User: What chemical problem does this site pose for a minibinder? The target is an enoyl-CoA hydratase/isomerase family protein from Actinomycetes.

Target sequence: MIERESVDGVEVVRLAHGKVNALDVELVTAIVETFTALADGPARPVVLTGAGNAFCAGVDLRRVLDGGTSYVRRFMPALADAFEAVFNLGRPVVAAVNGHAIAGGCILVSACDHRVMGEAGRIGVTELAVGVPFPLSAMEILRFAAGDGPARRAVFDASTFTADEALIRGLVDEVVDSTDVVSRAVEVARRLSDSIPAETFQFTKRQLRHEVNGRLQRLRPAQDPIATRLWETALEDGAIGAYMERLRGG

Starting binder: MDKEIEKAKEKIEQVKNEEEFAEAFDEFDKLFDKLLDSIESEEARAKAKQMENHFFMYILFKLLYLND

Modelled complex:
Amino acid sequence: MIERESVDGVEVVRLAHGKVNALDVELVTAIVETFTALADGPARPVVLTGAGNAFCAGVDLRRVLDGGTSYVRRFMPALADAFEAVFNLGRPVVAAVNGHAIAGGCILVSACDHRVMGEAGRIGVTELAVGVPFPLSAMEILRFAAGDGPARRAVFDASTFTADEALIRGLVDEVVDSTDVVSRAVEVARRLSDSIPAETFQFTKRQLRHEVNGRLQRLRPAQDPIATRLWETALEDGAIGAYMERLRGG
Amino acid sequence: MDKEIEKAKEKIEQVKNEEEFAEAFDEFDKLFDKLLDSIESEEARAKAKQMENHFFMYILFKLLYLND
């Protein structure tokens, strides 16, 4: 599900789950475990990327349809924990967006400290087109990474963007040739680690994220059950199924 | 243009593996880039962007279900 490789002193963490690295309870649990293990290990910078032609295509809606509301109740907290685990790792984390980064995939990109995207692929948050809300961590991380205005527009557009559009919108920090995405991300991660003392980077990253983490601590216990209930309602009322039928109909 | 879109949809329905899906993503990107460049109306361009997003999600959805 997750592959780890050391490249020039950088830990490359590669999502390798199914064909498009879709988020299910197993993958989000593995993300938390991996980032927890990284936090307990050597203070190496990290690159997060995907295997194949996708970075991460978002929530596996087949698993939601098949597993029903009991699955949703297990999955949603684990998803939020995965976003926060990436967001709060106390060293440089650079996204190597090797391909499509959709919904929760876009949030994983946004959780990183720097975001390098290849010219091929699309990125965006499509939750409202499906009829489902964001867990609080996803909303807060997107707003932090893109700014309030661009995040609001991306959320209500409920669409996907090319790499060049994403750069203009503040969803990524740079666009490179698709063959250079991982190598460029490794270069940025090394530079941040080599040029900034580790404790200074960790402290500064915590300062930047302080208000987001404060809101998550205060508000997540009340808001995430509401978001989970709205996912359950979208499943029960057939909104998720109808979205997938529209996709099948072309 | 509608015929080009219908032909591309038929090709996607025949895709059997991940490599063919990657090619289909590339072909759709090129088709819609050309379409969007030819449209002058802001209203028509907005509708074409919505159609592009729908077909992108369609392709991604088909890949998710391939062999799973």
């Amino acid at each position: 599900m997750i592959e780890r490789e050391s490249v020039d002193g950088v830990e490359v963490v590669r999502l390798a789950h199914g064909k498009v690295n879709a988020l299910d309870v197993e993958l989000v649990t593995a993300i938390v475990e991996t980032f927890t293990a990284l936090a307990d290990g050597p203070a190496r910078p990290v690159v997060l990327t995907g295997a194949g032609n996708a970075f991460c295509a978002g929530v596996d809606l087949r698993r939601v349809l098949d597993g029903g509301t009991s699955y949703v109740r297990r999955f949603m907290p684990a998803l939020a924990d995965a976003f926060e685990a990436v967001f709060n790792l106390g060293r440089p984390v650079v996204a190597a967006v090797n391909g499509h980064a959709i919904a929760g995939g876009c949030i994983l990109v946004s959780a990183c400290d720097h975001r390098v995207m290849g010219e091929a692929g699309r990125i965006g948050v499509t939750e409202l087109a499906v009829g489902v809300p964001f867990p609080l961590s996803a909303m807060e991380i997107l707003r932090f990474a893109a700014g309030d205005g661009p995040a609001r527009r991306a959320v209500f557009d409920a669409s996907t963007f090319t790499a060049d559009e994403a750069l203009i919108r503040g969803l990524v920090d740079e666009v490179v040739d698709s063959t250079d995405v991982v190598s460029r991300a490794v270069e940025v991660a090394r530079r941040l680690s080599d040029s900034i003392p580790a404790e200074t980077f960790q402290f500064t990253k915590r300062q930047l994220r302080h208000e987001v983490n404060g809101r998550l601590q205060r508000l997540r216990p009340a808001q995430d059950p509401i978001a989970t209930r709205l996912w359950e309602t979208a499943l029960e009322d057939g909104a998720i199924g109808a979205y997938m039928e529209r996709l099948r109909g072309g | 243009m509608d015929k080009e879109i219908e032909k591309a949809k038929e090709k996607i329905e025949q895709v059997k593996n991940e490599e063919e899906f990657a090619e289909a993503f590339d072909e759709f990107d090129k088709l819609f880039d050309k379409l969007l460049d030819s449209i002058e109306s802001e209203e028509a361009r907005a509708k074409a962007k919505q159609m592009e997003n729908h077909f992108f999600m369609y392709i991604l959805f088909k890949l998710l279900y391939l062999n799973d």

Model: The binder has to cover hydrophobic side chains set among charged and polar ones. The target's loops present V20, H100 and I102 along with K19, D60, R122, S159 and T160, while a helix offers M244 and L247 along with R246. The starting binder meets this surface mainly with its third helix. Nothing here has been measured: all structures and binding effects are computed predictions.

User: What happens when the binder takes E52Q, N53D, H54D and L66M together?

Model: Computed binding goes up, and all four replacements are carried forward. On helix 3, D54 gives up histidine's contacts with target G250 but forms a salt bridge with target R246. D53 keeps the hydrogen bonds to target S159 and T160. Q52 loses a salt bridge to target R122, while binder D29 gains one, and M66, in the terminal loop, rests more fully against target K19. This variant cannot apportion the credit.

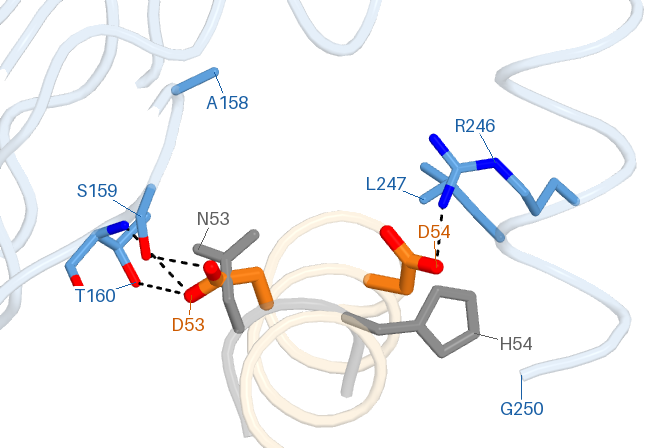
N53D and H54D near target S159, T160, R246 and L247, with old side chains gray, new ones orange and target residues blue. Each close-up shows one of several predicted models, with close polar atoms joined by dashes; the description keeps to bonds found in a majority of the models.

User: What does L64Q do near the end of helix 3?

Model: It is predicted to stabilize the complex, so it joins the best design so far. Leucine lies against target V20 and A22. Glutamine keeps the V20 contact and adds a hydrogen bond to target D60, suggesting that a polar tip suits this border between hydrophobic and charged surface.

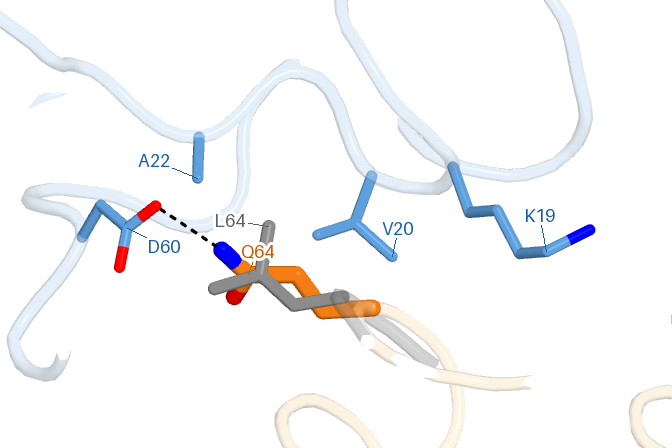
L64Q with target K19, V20, A22 and D60.

User: How about A22G, F56E, L60V and Y65L?

Model: This variant scores far below the best design so far, and no reliable bound structure emerges. Before the change, binder F56 covers target H100, I102, R122 and T160, binder L60 meets H100, and binder Y65 hydrogen-bonds to target D60. Exchanging that broad ring for a charge could be costly, though any of the four may contribute.

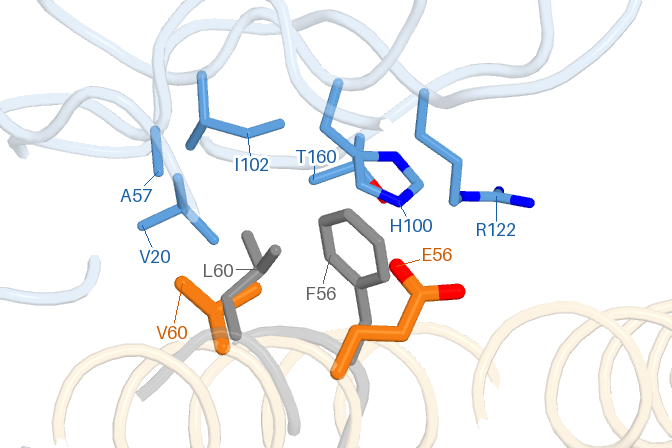
F56E and L60V, overlaid on the earlier pose, near target H100, I102, R122 and T160.

User: And K9F, L60A, F61R and Q64D?

Model: They are predicted to diminish binding greatly, leaving the binder's placement uncertain. Plausible costs include shrinking the side chain against target H100, putting a charge where F61 meets target M244, and bringing an acid up to target D60.

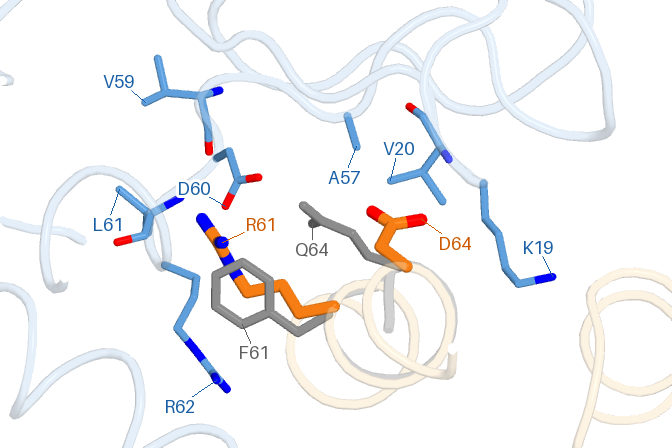
Q64D and F61R, overlaid on the earlier pose, near target V20, D60 and R62.

User: What comes of I12F with F21W?

Model: The pair is predicted to boost binding greatly, and both are kept. Position 21, on helix 2, has no lasting target contact as phenylalanine, but the larger tryptophan reaches target H100. Binder E18, F25 and L60 also gain contacts with target K19, R122 and A57, respectively. Position 12, on helix 1, makes no stable target contact either way. Tryptophan offers the more visible explanation, but F12 might help through the binder's own fold.

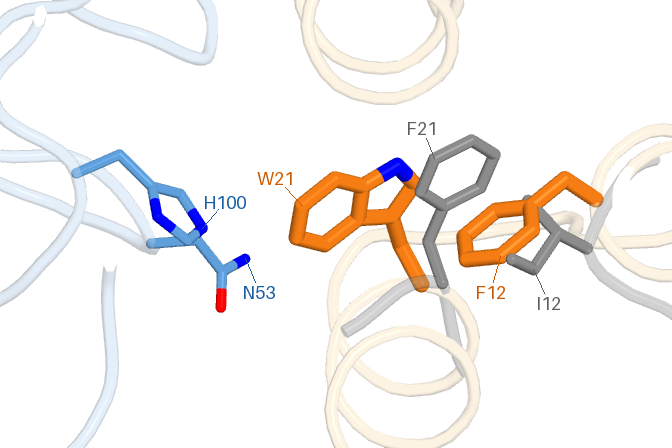
F21W and I12F with target N53 and H100.

User: What about Q64M with M66P?

Model: Computed binding drops sharply. M64 touches target V20, A22 and D60 but loses the hydrogen bond to D60. P66 loses both the side-chain contact and the backbone hydrogen bond that methionine makes with target K19. Proline has no backbone NH and restricts the loop's shape, so either replacement could be responsible.

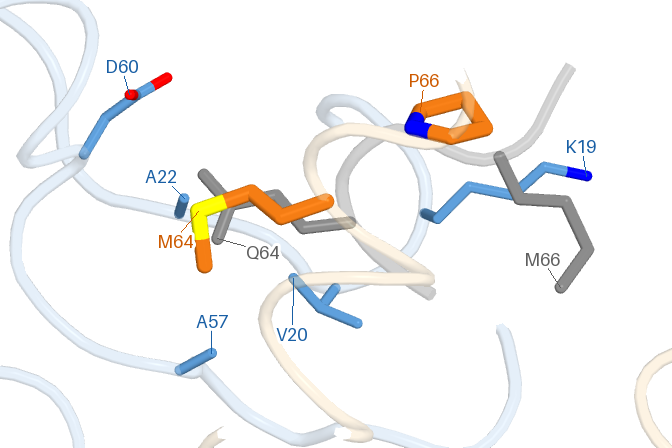
Q64M and M66P with target K19, V20, A22 and D60.

User: Binder K49, on helix 3, sits near the like charge of target R122. How does K49H fare?

Model: It is predicted to bind worse. Lysine hydrogen-bonds to the backbone of target T160, whereas the shorter histidine only grazes target E165. A salt bridge between binder D33 and target R122 also disappears. These losses seem to outweigh any relief from repulsion.

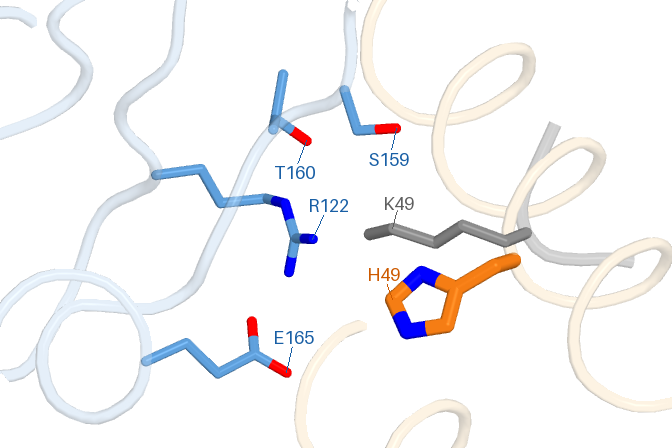
K49H with target R122, T160 and E165.

User: What follows from E18N on helix 2?

Model: It is predicted to destabilize the complex substantially. Glutamate lies along target K19, while asparagine merely brushes target N53, and binder W21 loses its contact with target H100. The longer, acidic side chain may help seat this end of the helix beside the lysine.

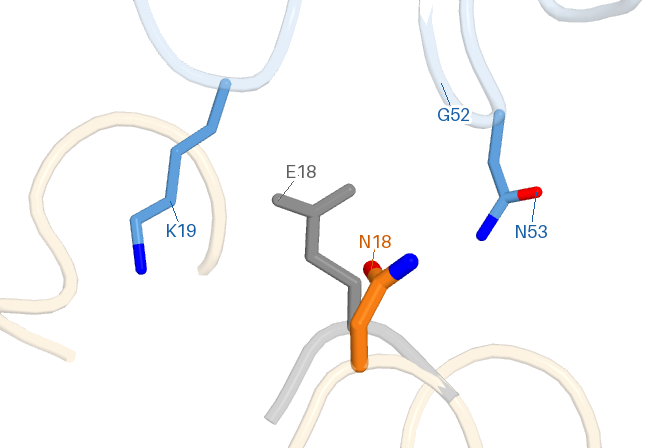
E18N with target K19, G52 and N53.

User: And L60M, which stays hydrophobic?

Model: The prediction puts it far below the best design so far. Leucine touches target A57 and H100; methionine keeps H100 but trades A57 for V20. Binder E18 and D33 also lose their target partners. Leucine's branched shape probably fits here better than a flexible, unbranched chain.

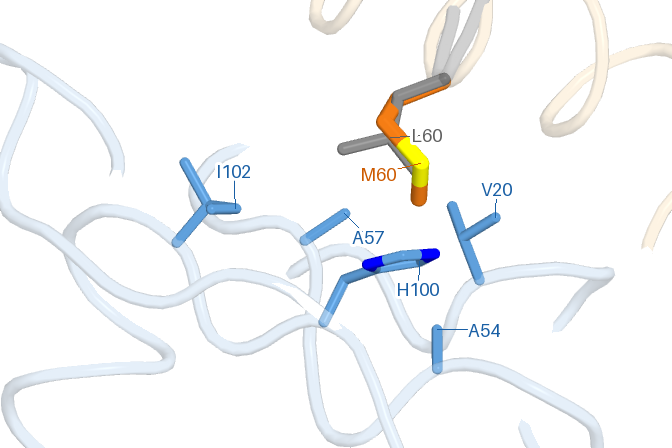
L60M with target V20, A57 and H100.

User: Suppose the binder takes E18A, D54E, M57F and F61G.

Model: Predicted binding falls steeply, with no dependable pose to inspect. The original binder residues reach widely: E18 to target K19, D54 to R246, M57 to I102 and L247, and F61 to M244. Glycine removes a side chain and tends to weaken helices, but the individual effects cannot be separated.

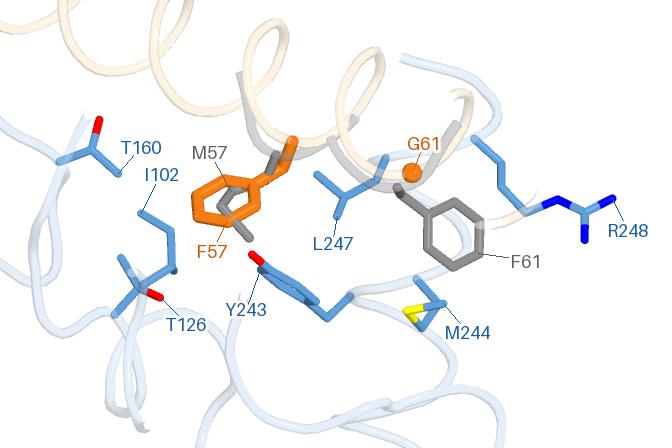
M57F and F61G near target I102, M244 and L247.

User: What does F25L do on helix 2?

Model: That variant is predicted to bind much worse. Phenylalanine spans target H100 and R122, while leucine reaches only H100. Binder E18 also loses target K19, and binder L60 loses target A57. A flat aromatic face can lie against arginine, which may be what leucine cannot supply.

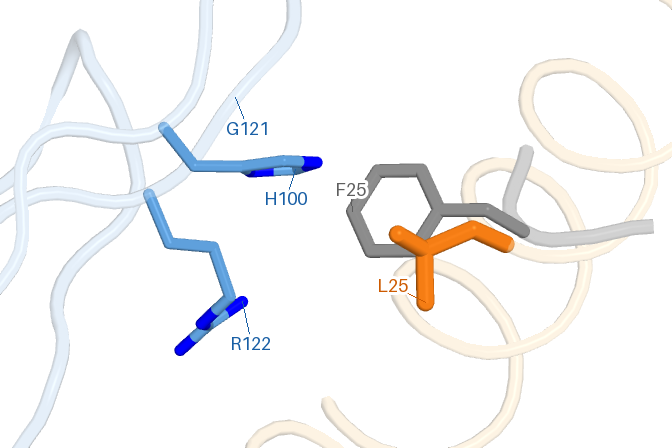
F25L with target H100, G121 and R122.

User: And the same exchange on helix 3, F56L?

Model: Computed binding goes down a long way. Leucine keeps target H100, R122 and T160 but misses I102. A few contacts appear elsewhere, yet binder F25 loses target R122 and binder Q64 loses its hydrogen bond to target D60. The full ring appears necessary to fill this spot and hold the surrounding interface in place.

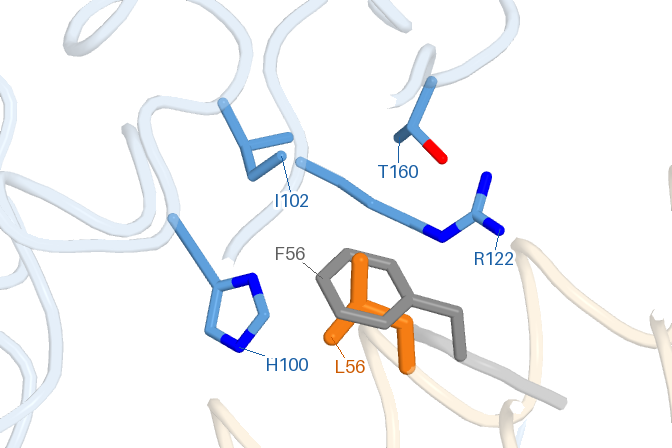
F56L with target H100, I102, R122 and T160.

User: How do A22L, L60F, F61Y and Q64E fare together?

Model: They are predicted to destabilize the complex severely, and the binding arrangement is unresolved. Binder F60 may crowd the space beside target A57 and H100, Y61 adds a hydroxyl to the ring that met target M244, and E64 may repel target D60. These remain guesses.

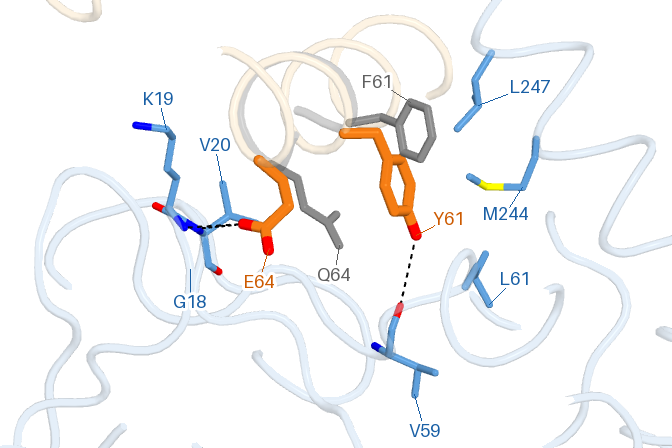
F61Y and Q64E near target K19, V20, M244 and L247.

User: What about K9H and A22Q?

Model: The pair scores below the best design so far in predicted binding. On helix 1, H9 settles against target G250, which lysine only skims. On helix 2, position 22 hardly touches target N53 either way. Binder E18 and D33 lose their target contacts, but the local changes do not explain why.

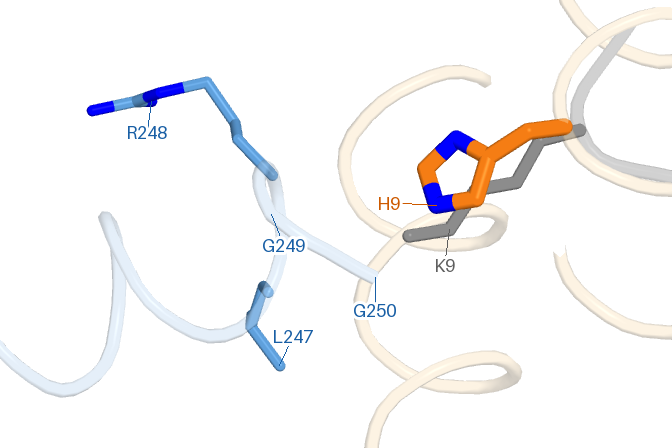
K9H with target L247, R248, G249 and G250.

User: What if D53N restores the starting residue?

Model: It is predicted to diminish binding markedly, although asparagine makes the same hydrogen bonds to target S159 and T160. Binder K49 trades its bond to the T160 backbone for a salt bridge with target E165, and binder D33 loses target R122. A charged carboxylate may accept those hydrogen bonds more strongly. This isolates one of the first variant's replacements and supports aspartate here.

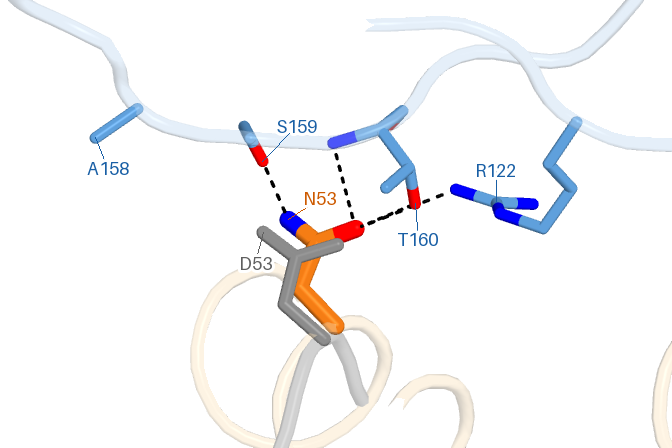
D53N with target R122, S159 and T160.

User: What is the effect of F25W, D29N, Y58L and Q64A?

Model: Computed binding is much lower. Each replacement gives something up: W25 loses target H100, N29 the salt bridge to target R122, L58 the contact with target R248, and A64 the hydrogen bond to target D60. Binder W21 also comes off H100. The losses may add up, but their shares are unknown.

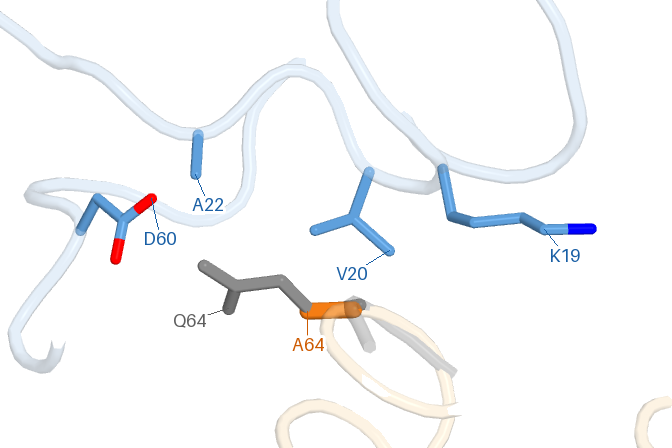
Q64A with target K19, V20, A22 and D60.

User: And D54N alone?

Model: It is predicted to bind worse. Asparagine still touches target L247 but cannot form aspartate's salt bridge with target R246, and binder D33 loses its bridge too. Since the two side chains are similar in size, charge is the likely difference.

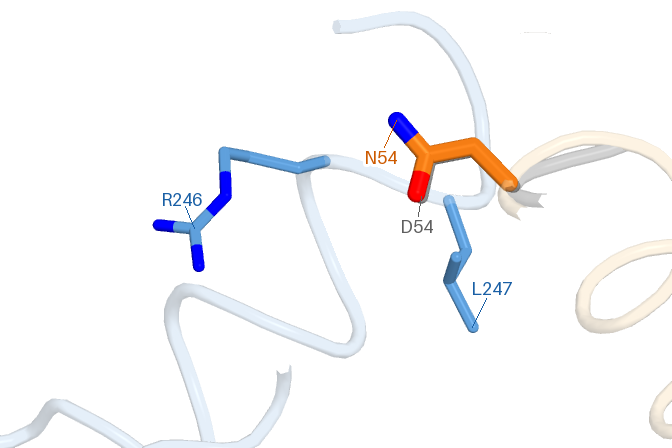
D54N with target R246 and L247.

User: What happens with F25Y, D29L, K49P and F56Q?

Model: This variant scores far below the best design so far, and the prediction settles on no trustworthy complex. Binder F25, D29 and F56 all engage target R122, so that cluster changes at once, while proline may distort helix 3 and removes lysine's bond to target T160. No single cause stands out.

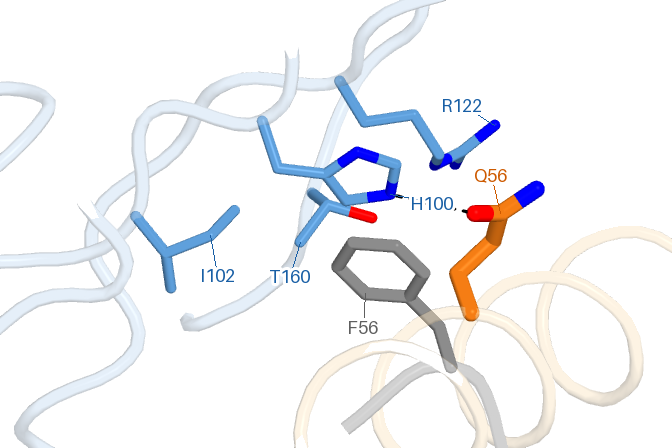
F56Q with target H100, I102, R122 and T160.

User: Which design is best overall?

Model: The one carrying I12F, F21W, E52Q, N53D, H54D, L64Q and L66M. It is predicted to bind far better than the start, and its interface is modelled with confidence.

Final binder: MDKEIEKAKEKFEQVKNEEEWAEAFDEFDKLFDKLLDSIESEEARAKAKQMQDDFFMYILFKLQYMND

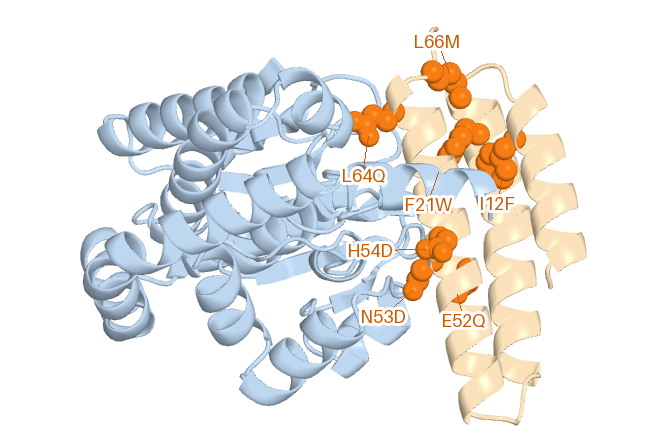
The final complex, with the target pale blue, the binder pale orange and side chains that differ from the start as orange spheres.

User: So what does this target want from a binder?

Model: The predictions favor an aromatic cluster around target H100, with phenylalanine at binder positions 25 and 56 also covering target R122, and probably tryptophan at 21. They favor leucine at binder 60, against target A57 and H100. Binder M57, Y58 and F61 cover the target's helix around M244 and L247, though none is varied alone.

Around that core, they favor aspartate at binder 53 for target S159 and T160, aspartate at 54 for target R246, glutamate at 18 beside target K19, lysine at 49 for the target T160 backbone, and glutamine at 64 between target V20 and D60. Binder D29 and D33 pair with target R122, with less direct evidence of their value.

The predictions argue against shrinking the rings at 25 and 56, neutralizing the acids at 18, 53 and 54, or putting histidine at 49 or methionine at 60. Even chemically similar replacements can be costly here, apparently because each position needs a particular shape, reach or charge.